# Editing a nanobody against a Cellulophaga HPt domain protein

The target was an HPt domain-containing protein from Cellulophaga.

Target sequence: MEQPNLNYVNTLADGNQEFLNEFIAIIKKEFPGEVQTYSTGVNTKDHIATADIVHKLKHKFNILGLEKAYGLAVTYEDELREGNFKLDSEFKQILDKITSYLKTI

Starting nanobody, numbered sequentially along the chain: QVQLVESGGGLVQAGGSLRLSCTASGRTDDIYYMAWFRQAPGKEREFLATVFMSLSFTYYMDSVKGRFTISRDKGKNTVYLQMDSLKPEDTAVYYCTAKLFGPGMPQYWGQGTQVTVSS

Here is the predicted structure of the unmutated complex.
């Protein structure tokens, strides 16, 4: 069971705490609005807008070390471009996990 | 695969400026960040600055903050390093790198471009 983490970012930061603090601040700033954009896309059945925000969100999954979640998001993005919302429930669980993680850092 | 080509290096007097560019080609949709490093003879490679493609985040090491500016041209997958107030200690081979999203987070490097700052 994978957990969100900063391992990839820490490699680039190489012990630079200011780098990590600024990185964390930006993710905390951007992520809630991206979740809201996702929710709006699903609620309005706008499968193209939903696919576009999933594209952005999957990159945050990978940057946070969630490689399985990234793979699911790649599949889900493709399905959304064809109008298929089947993975919405699983995708929301990933978003909730990241939301909780960001509160702890 | 991603290929990176640096250009813009050369000889410049102390206090002068150079603008380096790095153009990415190939599988560029998955680039997570691009960054500049440099390596002077006999020294380890030194991180300088980075820009992230899917975040509003740029970062500079203290040694170059205020003198160097990293920027990008979204339409061409090109990243620039504007280097101002150059010093002889900035003499090095400058490398562009890109790190990709995906399994293993693969990283690619350019061939480097020489910057020489004379006193």
């Amino acid at each position: 069971m994978e957990q969100p983490n900063l391992n990839y970012v820490n490699t680039l930061a190489d012990g630079n705490q200011e780098f990590l603090n600024e990185f964390i601040a930006i993710i905390k700033k951007e992520f809630p609005g991206e979740v809201q954009t996702y929710s709006t896309g699903v609620n309005t059945k706008d499968h193209i807008a939903t696919a576009d925000i999933v594209h952005k969100l999957k990159h945050k999954f990978n940057i946070l070390g969630l490689e399985k979640a990234y793979g699911l998001a790649v599949t889900y993005e493709d399905e959304l471009r064809e109008g298929n919302f089947k993975l919405d429930s699983e995708f929301k669980q990933i978003l909730d996990k990241i939301t909780s993680y960001l509160k702890t850092i | 695969q991603v290929q990176l080509v640096e250009s813009g290096g050369g000889l410049v007097q102390a206090g002068g400026s150079l603008r380096l560019s790095c153009t990415a080609s190939g599988r560029t949709d998955d680039i997570y960040y691009m960054a500049w490093f440099r390596q002077a003879p006999g020294k380890e490679r030194e991180f300088l600055a980075t820009v992230f493609m899917s975040l509003s985040f740029t970062y500079y090491m203290d040694s170059v903050k205020g003198r160097f500016t990293i920027s990008r041209d979204k339409g061409k997958n090109t990243v620039y390093l504007q280097m101002d107030s150059l010093k002889p200690e900035d003499t090095a081979v400058y490398y562009c790198t890109a790190k990709l999203f995906g399994p293993g987070m693969p990283q690619y490097w350019g061939q480097g471009t020489q910057v020489t700052v004379s006193s």

Every structure and binding change here came from a model's prediction, not from measurement.

## p.Tyr33His, p.Phe52His, p.Leu55Gly and p.Met105Leu

We began with edits in all three binding loops. Tyr33 touched target Leu12, and Met105 touched target Tyr8. In CDR2, Phe52 lay against target Leu12, Phe19, Phe23 and Ile63, and Leu55 against target Phe23, Ile26 and Ile27.

The calculation strongly disfavored the combination and found no reliable pose. Lost hydrophobic packing was a plausible cause, though no single edit could be blamed.

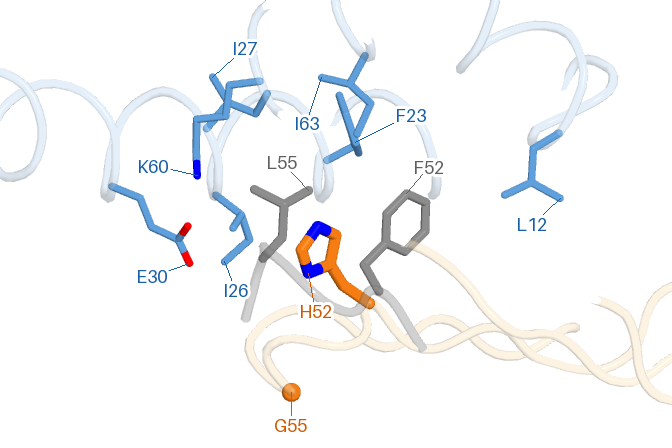
Here p.Phe52His and p.Leu55Gly are overlaid on the earlier pose near target Leu12, Phe23 and Ile26, with old side chains gray, new ones orange and target residues blue. Dashes in these pictures mark polar contacts in a single prediction; the text goes by what most predictions agree on, which may be fewer bonds.

## p.Phe52Asp

Next, Phe52 alone, among its four hydrophobic partners, became aspartate. Predicted binding was far weaker, with no dependable complex. Burying a carboxylate in that oily patch was probably too costly.

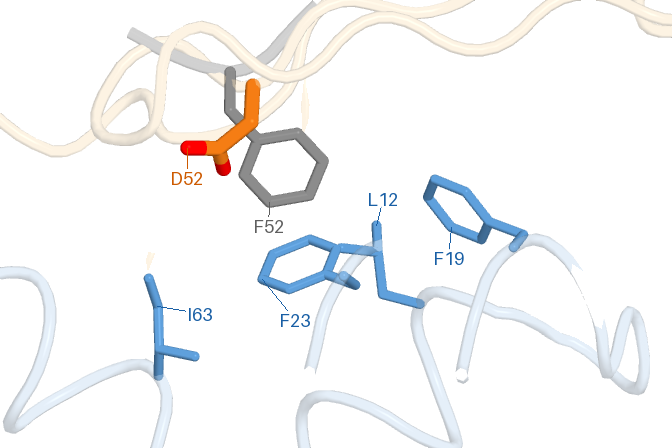
The edit p.Phe52Asp appears with target Leu12, Phe19, Phe23 and Ile63.

## p.Tyr59Leu

Tyr59, also in CDR2, hydrogen-bonded to target Asn16 and rested against target Glu18, Phe19 and Glu22. The leucine variant badly underperformed in silico and could not be placed confidently. This partly polar surface seemed to need more than hydrocarbon.

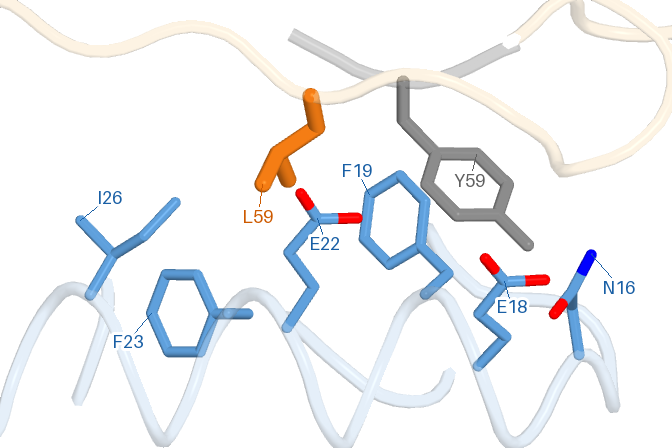
Target Asn16, Glu18, Phe19 and Glu22 surround p.Tyr59Leu.

## p.Tyr32Phe, p.Ser54Asp, p.Phe101Leu and p.Met105Arg

Tyr32 in CDR1 touched target Ile63, while Ser54 in CDR2 hydrogen-bonded to target His59 and, through a backbone bond, Lys60. In CDR3, Phe101 met target Asn62 and Tyr70, and Met105 met target Tyr8.

Predicted binding hardly moved, so we kept the starting design. Phe32 added target Tyr8, Leu12 and Phe23, Asp54 bonded only to target His59, Leu101 traded target Tyr70 for His59, and Arg105 found no steady partner. Gains and losses may have cancelled.

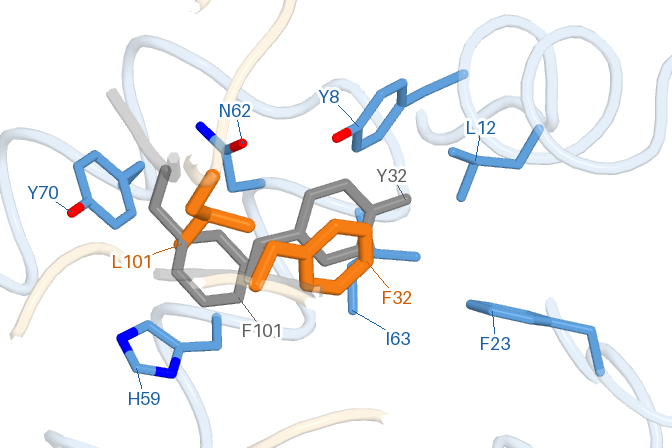
The edits p.Phe101Leu and p.Tyr32Phe appear with target Tyr8, His59, Asn62 and Ile63.

## p.Tyr59Val

This step put valine in place of Tyr59, the partner of target Asn16. The calculation heavily disfavored it, leaving the pose uncertain. Like leucine, valine offered neither a ring nor a polar group, which might explain both results.

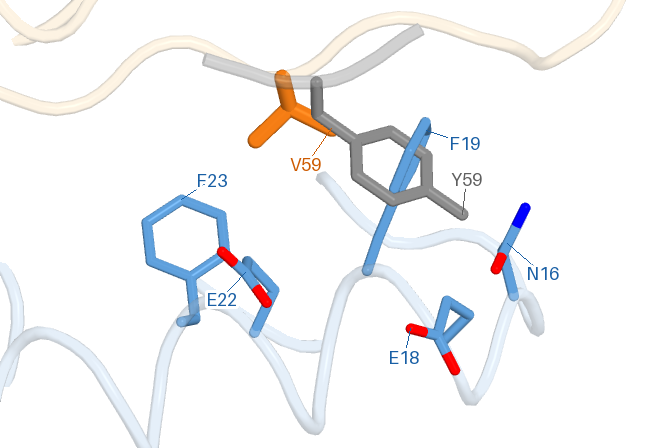
The edit p.Tyr59Val sits near target Asn16, Phe19 and Glu22.

## p.Phe52Leu, p.Phe57Val and p.Gly102Gln

Phe52 and its CDR2 neighbor Phe57 shared target Phe19 and Phe23, and Phe57 also reached target Glu22 and Ile26. Gly102 in CDR3 had no regular contact.

Predicted binding fell sharply, and no trustworthy pose emerged. Removing two rings together may have left the hydrophobic patch poorly covered.

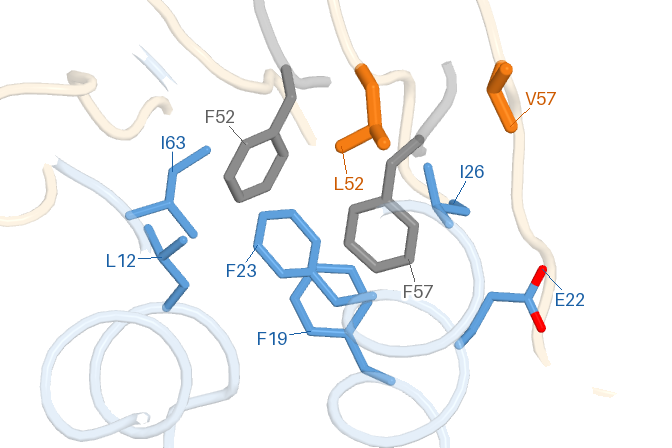
Target Leu12, Phe19, Phe23 and Ile26 frame p.Phe52Leu and p.Phe57Val.

## p.Leu55Ile

Leu55, against target Phe23, Ile26 and Ile27, became its isomer. This variant outperformed the start in silico and became the current lead.

Ile55 kept those partners and added target Glu30. Ser54 lost its hydrogen bonds, but Gly102 gained a backbone bond to target Asn62. Branching nearer the backbone may have reseated the loops.

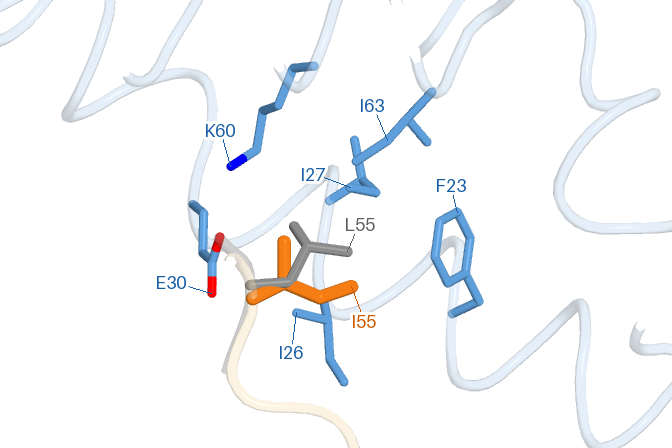
The edit p.Leu55Ile faces target Phe23, Ile26, Ile27 and Glu30.

## p.Phe52Tyr and p.Phe101His

In the current lead, Phe52 touched target Leu12, Phe19 and Phe23, and Phe101 touched target His59, Asn62 and Ile63. The calculation favored the pair, and we carried both forward.

Tyr52 let go of target Phe19, and His101 of target Ile63. Meanwhile Ile55 shifted toward target Lys60 and Ile63, and Ser56 gained a hydrogen bond to target Glu30. That rearrangement may have helped, but neither edit was tested alone.

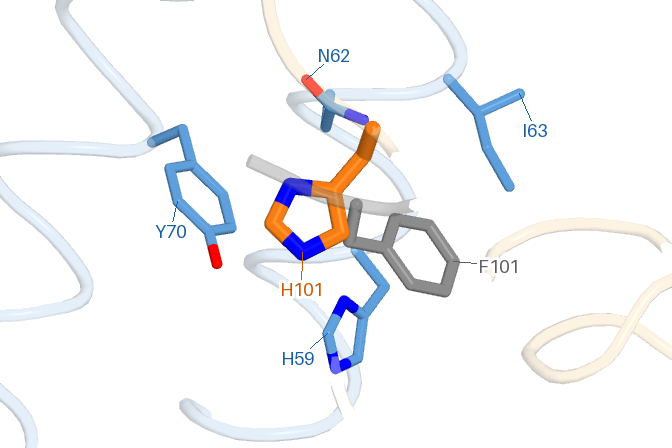
The edit p.Phe101His appears beside target His59, Asn62, Ile63 and Tyr70.

## p.Phe57Trp

Phe57 lay among target Phe19, Glu22, Phe23 and Ile26. With tryptophan there, predicted binding was much weaker and the pose unresolved. The double ring was probably too bulky.

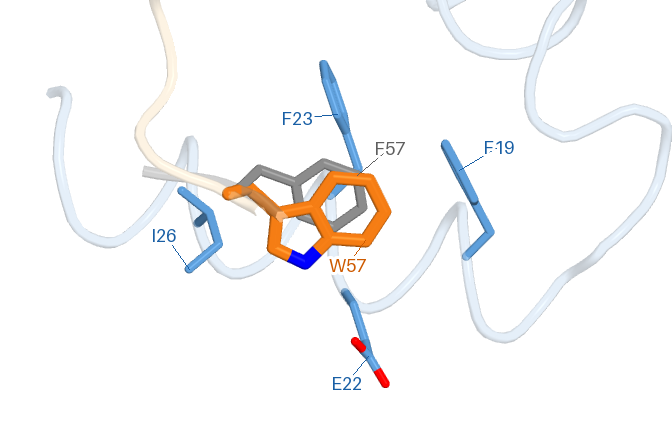
The edit p.Phe57Trp is overlaid on the earlier pose beside target Phe19, Glu22, Phe23 and Ile26.

## p.Tyr52Met, p.Tyr59Arg and p.His101Asn

Three rings were replaced: Tyr52 on target Leu12 and Phe23, Tyr59 bonded to target Asn16, and His101 on target His59 and Asn62.

The variant greatly underperformed in silico, with no credible pose. Arginine might have suited the nearby target glutamates, but any benefit was apparently outweighed by lost ring packing.

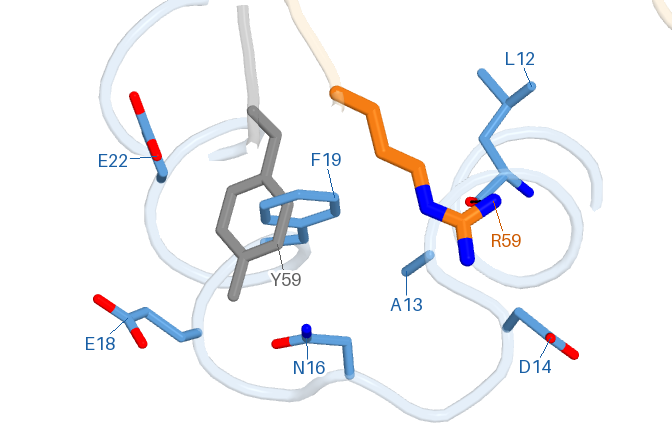
The edit p.Tyr59Arg lies near target Asn16, Glu18 and Glu22.

## p.Thr50Leu

Thr50 in CDR2 touched target Leu12 and Phe19. Leucine was strongly disfavored by the calculation.

Leu50 kept only target Phe19, while framework Phe37 lost target Leu12 and framework Phe47 lost both partners. The larger side chain likely propped the surfaces apart.

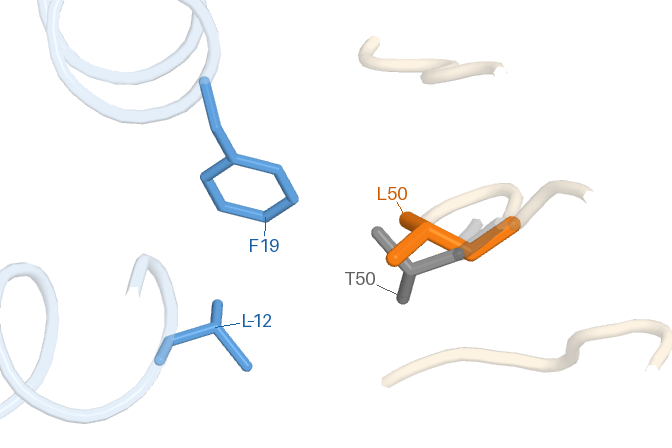
Target Leu12 and Phe19 flank p.Thr50Leu.

## p.Tyr32Leu, p.His101Ala and p.Pro103Phe

Tyr32 touched target Ile63. In CDR3, His101 met target His59 and Asn62, and Pro103 met only target Glu67. Predicted binding was stronger, and all three edits entered the current lead.

Leu32 added target Tyr8 and His59, Ala101 touched target His59 and Tyr70, and Phe103 spread across target Asn62, Gly65, Leu66, Glu67 and Tyr70. Shrinking one side chain may have made room for the new ring, though the credit remained shared.

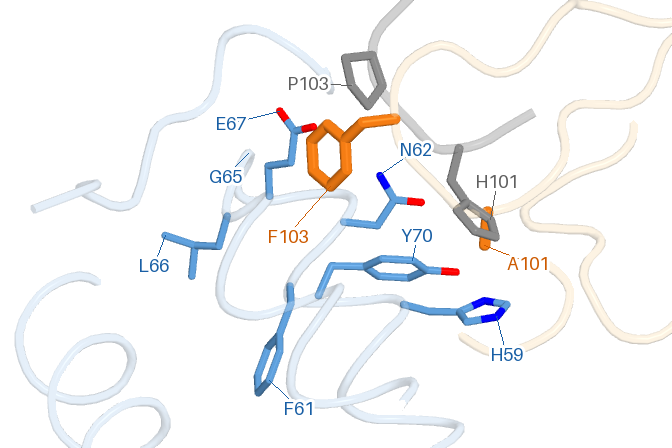
The edits p.Pro103Phe and p.His101Ala appear with target Asn62, Leu66, Glu67 and Tyr70.

## p.Phe57Val and p.Tyr59His

Phe57 and Tyr59 both touched target Phe19 and Glu22, and Tyr59 still bonded to target Asn16. The variant performed about equally in silico, and the current lead stayed.

Val57 held target Phe19, Phe23 and Ile26, while binder His59 kept only target Phe19. So neither Phe57 nor the hydrogen bond appeared essential in this background. Histidine's polar ring may have supplied what leucine and valine lacked at position 59.

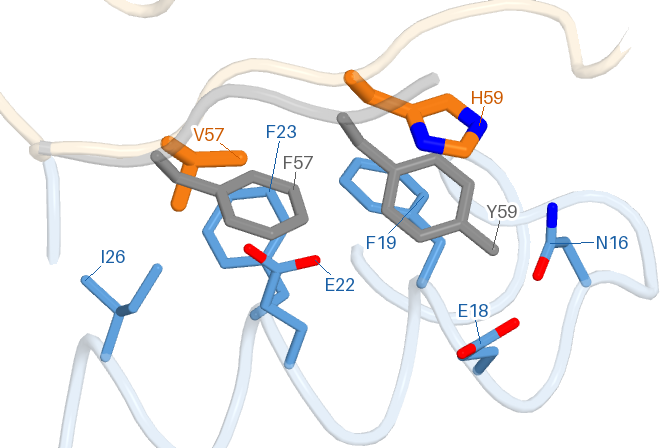
Target Asn16, Phe19, Glu22 and Ile26 border p.Phe57Val and p.Tyr59His.

## p.Asp29Ser, p.Ser54Glu, p.Met105Gly and p.Gln107Glu

Asp29 in CDR1 grazed target His55, and Ser54 rested on target Lys56 and His59. Met105 and Gln107 in CDR3 had no lasting partners. The calculation favored this set, which became the current lead.

Glu54 hydrogen-bonded to target His55 and formed a salt bridge with target Lys56, while the other three made no new contacts. An acid plausibly suited this basic patch, but its effect was not isolated.

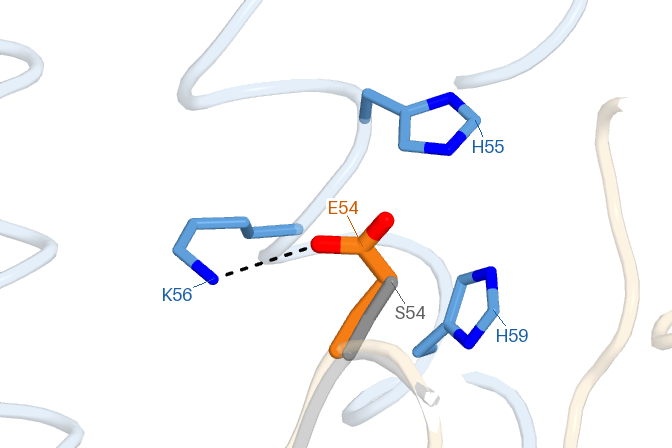
The edit p.Ser54Glu faces target His55, Lys56 and His59.

## p.Leu32Glu, p.Tyr52Asn, p.Ser56Ala and p.Phe57Tyr

Leu32 touched target Tyr8, His59 and Ile63. Tyr52 and Phe57 shared target Phe23, and Ser56 hydrogen-bonded to target Glu30.

Predicted binding weakened drastically, without a convincing pose. Adding polarity at three packing positions while removing the serine hydroxyl probably cost too much.

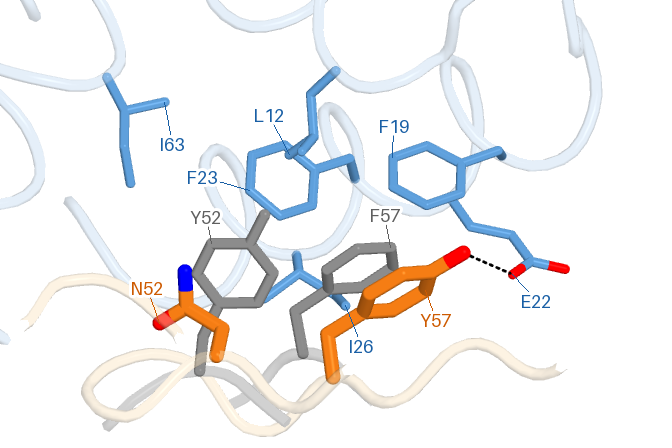
The edits p.Phe57Tyr and p.Tyr52Asn appear with target Leu12, Phe19, Phe23 and Ile26.

## p.Leu32Phe and p.Glu54Asp

Leu32 sat on target Tyr8, His59 and Ile63, and Glu54 bonded to target His55 and Lys56. The calculation showed no clear preference, so neither edit was kept.

Phe32 added target Asn62, while the shorter Asp54 lost both the hydrogen bond and the salt bridge. Either the edits offset each other, or those bonds mattered little.

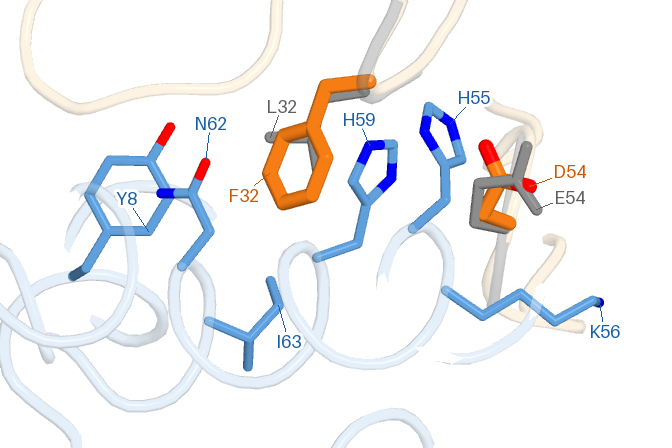
The edits p.Glu54Asp and p.Leu32Phe appear with target His55, Lys56, Asn62 and Ile63.

## The design and its target

The best design combined p.Asp29Ser, p.Tyr32Leu, p.Phe52Tyr, p.Ser54Glu, p.Leu55Ile, p.Phe101Ala, p.Pro103Phe, p.Met105Gly and p.Gln107Glu. It far outperformed the start in silico, with a confidently predicted interface.

Final sequence: QVQLVESGGGLVQAGGSLRLSCTASGRTSDILYMAWFRQAPGKEREFLATVYMEISFTYYMDSVKGRFTISRDKGKNTVYLQMDSLKPEDTAVYYCTAKLAGFGGPEYWGQGTQVTVSS

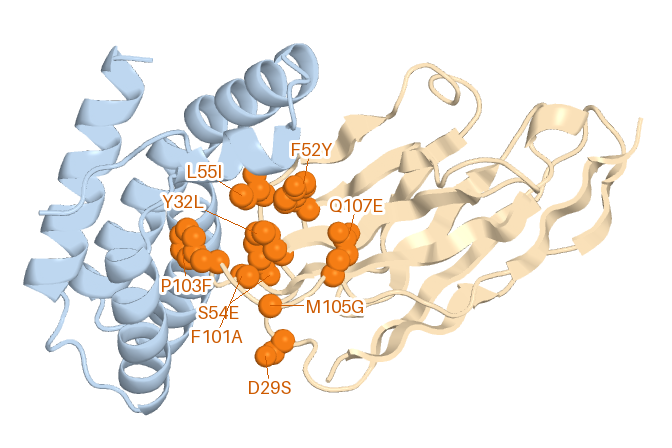
The final complex shows the target in pale blue, the binder in pale orange and the changed side chains as orange spheres.

The predictions favored a binder whose CDR2 covered the target's hydrophobic patch at Leu12, Phe19, Phe23 and Ile26. That meant phenylalanine or tyrosine at binder position 52, isoleucine at 55, a hydrophobe no larger than phenylalanine at 57, and a polar ring at 59. Around that core, the favored design had Ser56 bonded to target Glu30, Glu54 facing target His55 and Lys56, Leu32 near target Tyr8 and Ile63, and small Ala101 beside aromatic Phe103 on target Tyr70.

The clearest things to avoid, each strongly disfavored by the calculation on its own, were a negative charge at binder position 52, leucine or valine at 59, and extra bulk at 50 or 57.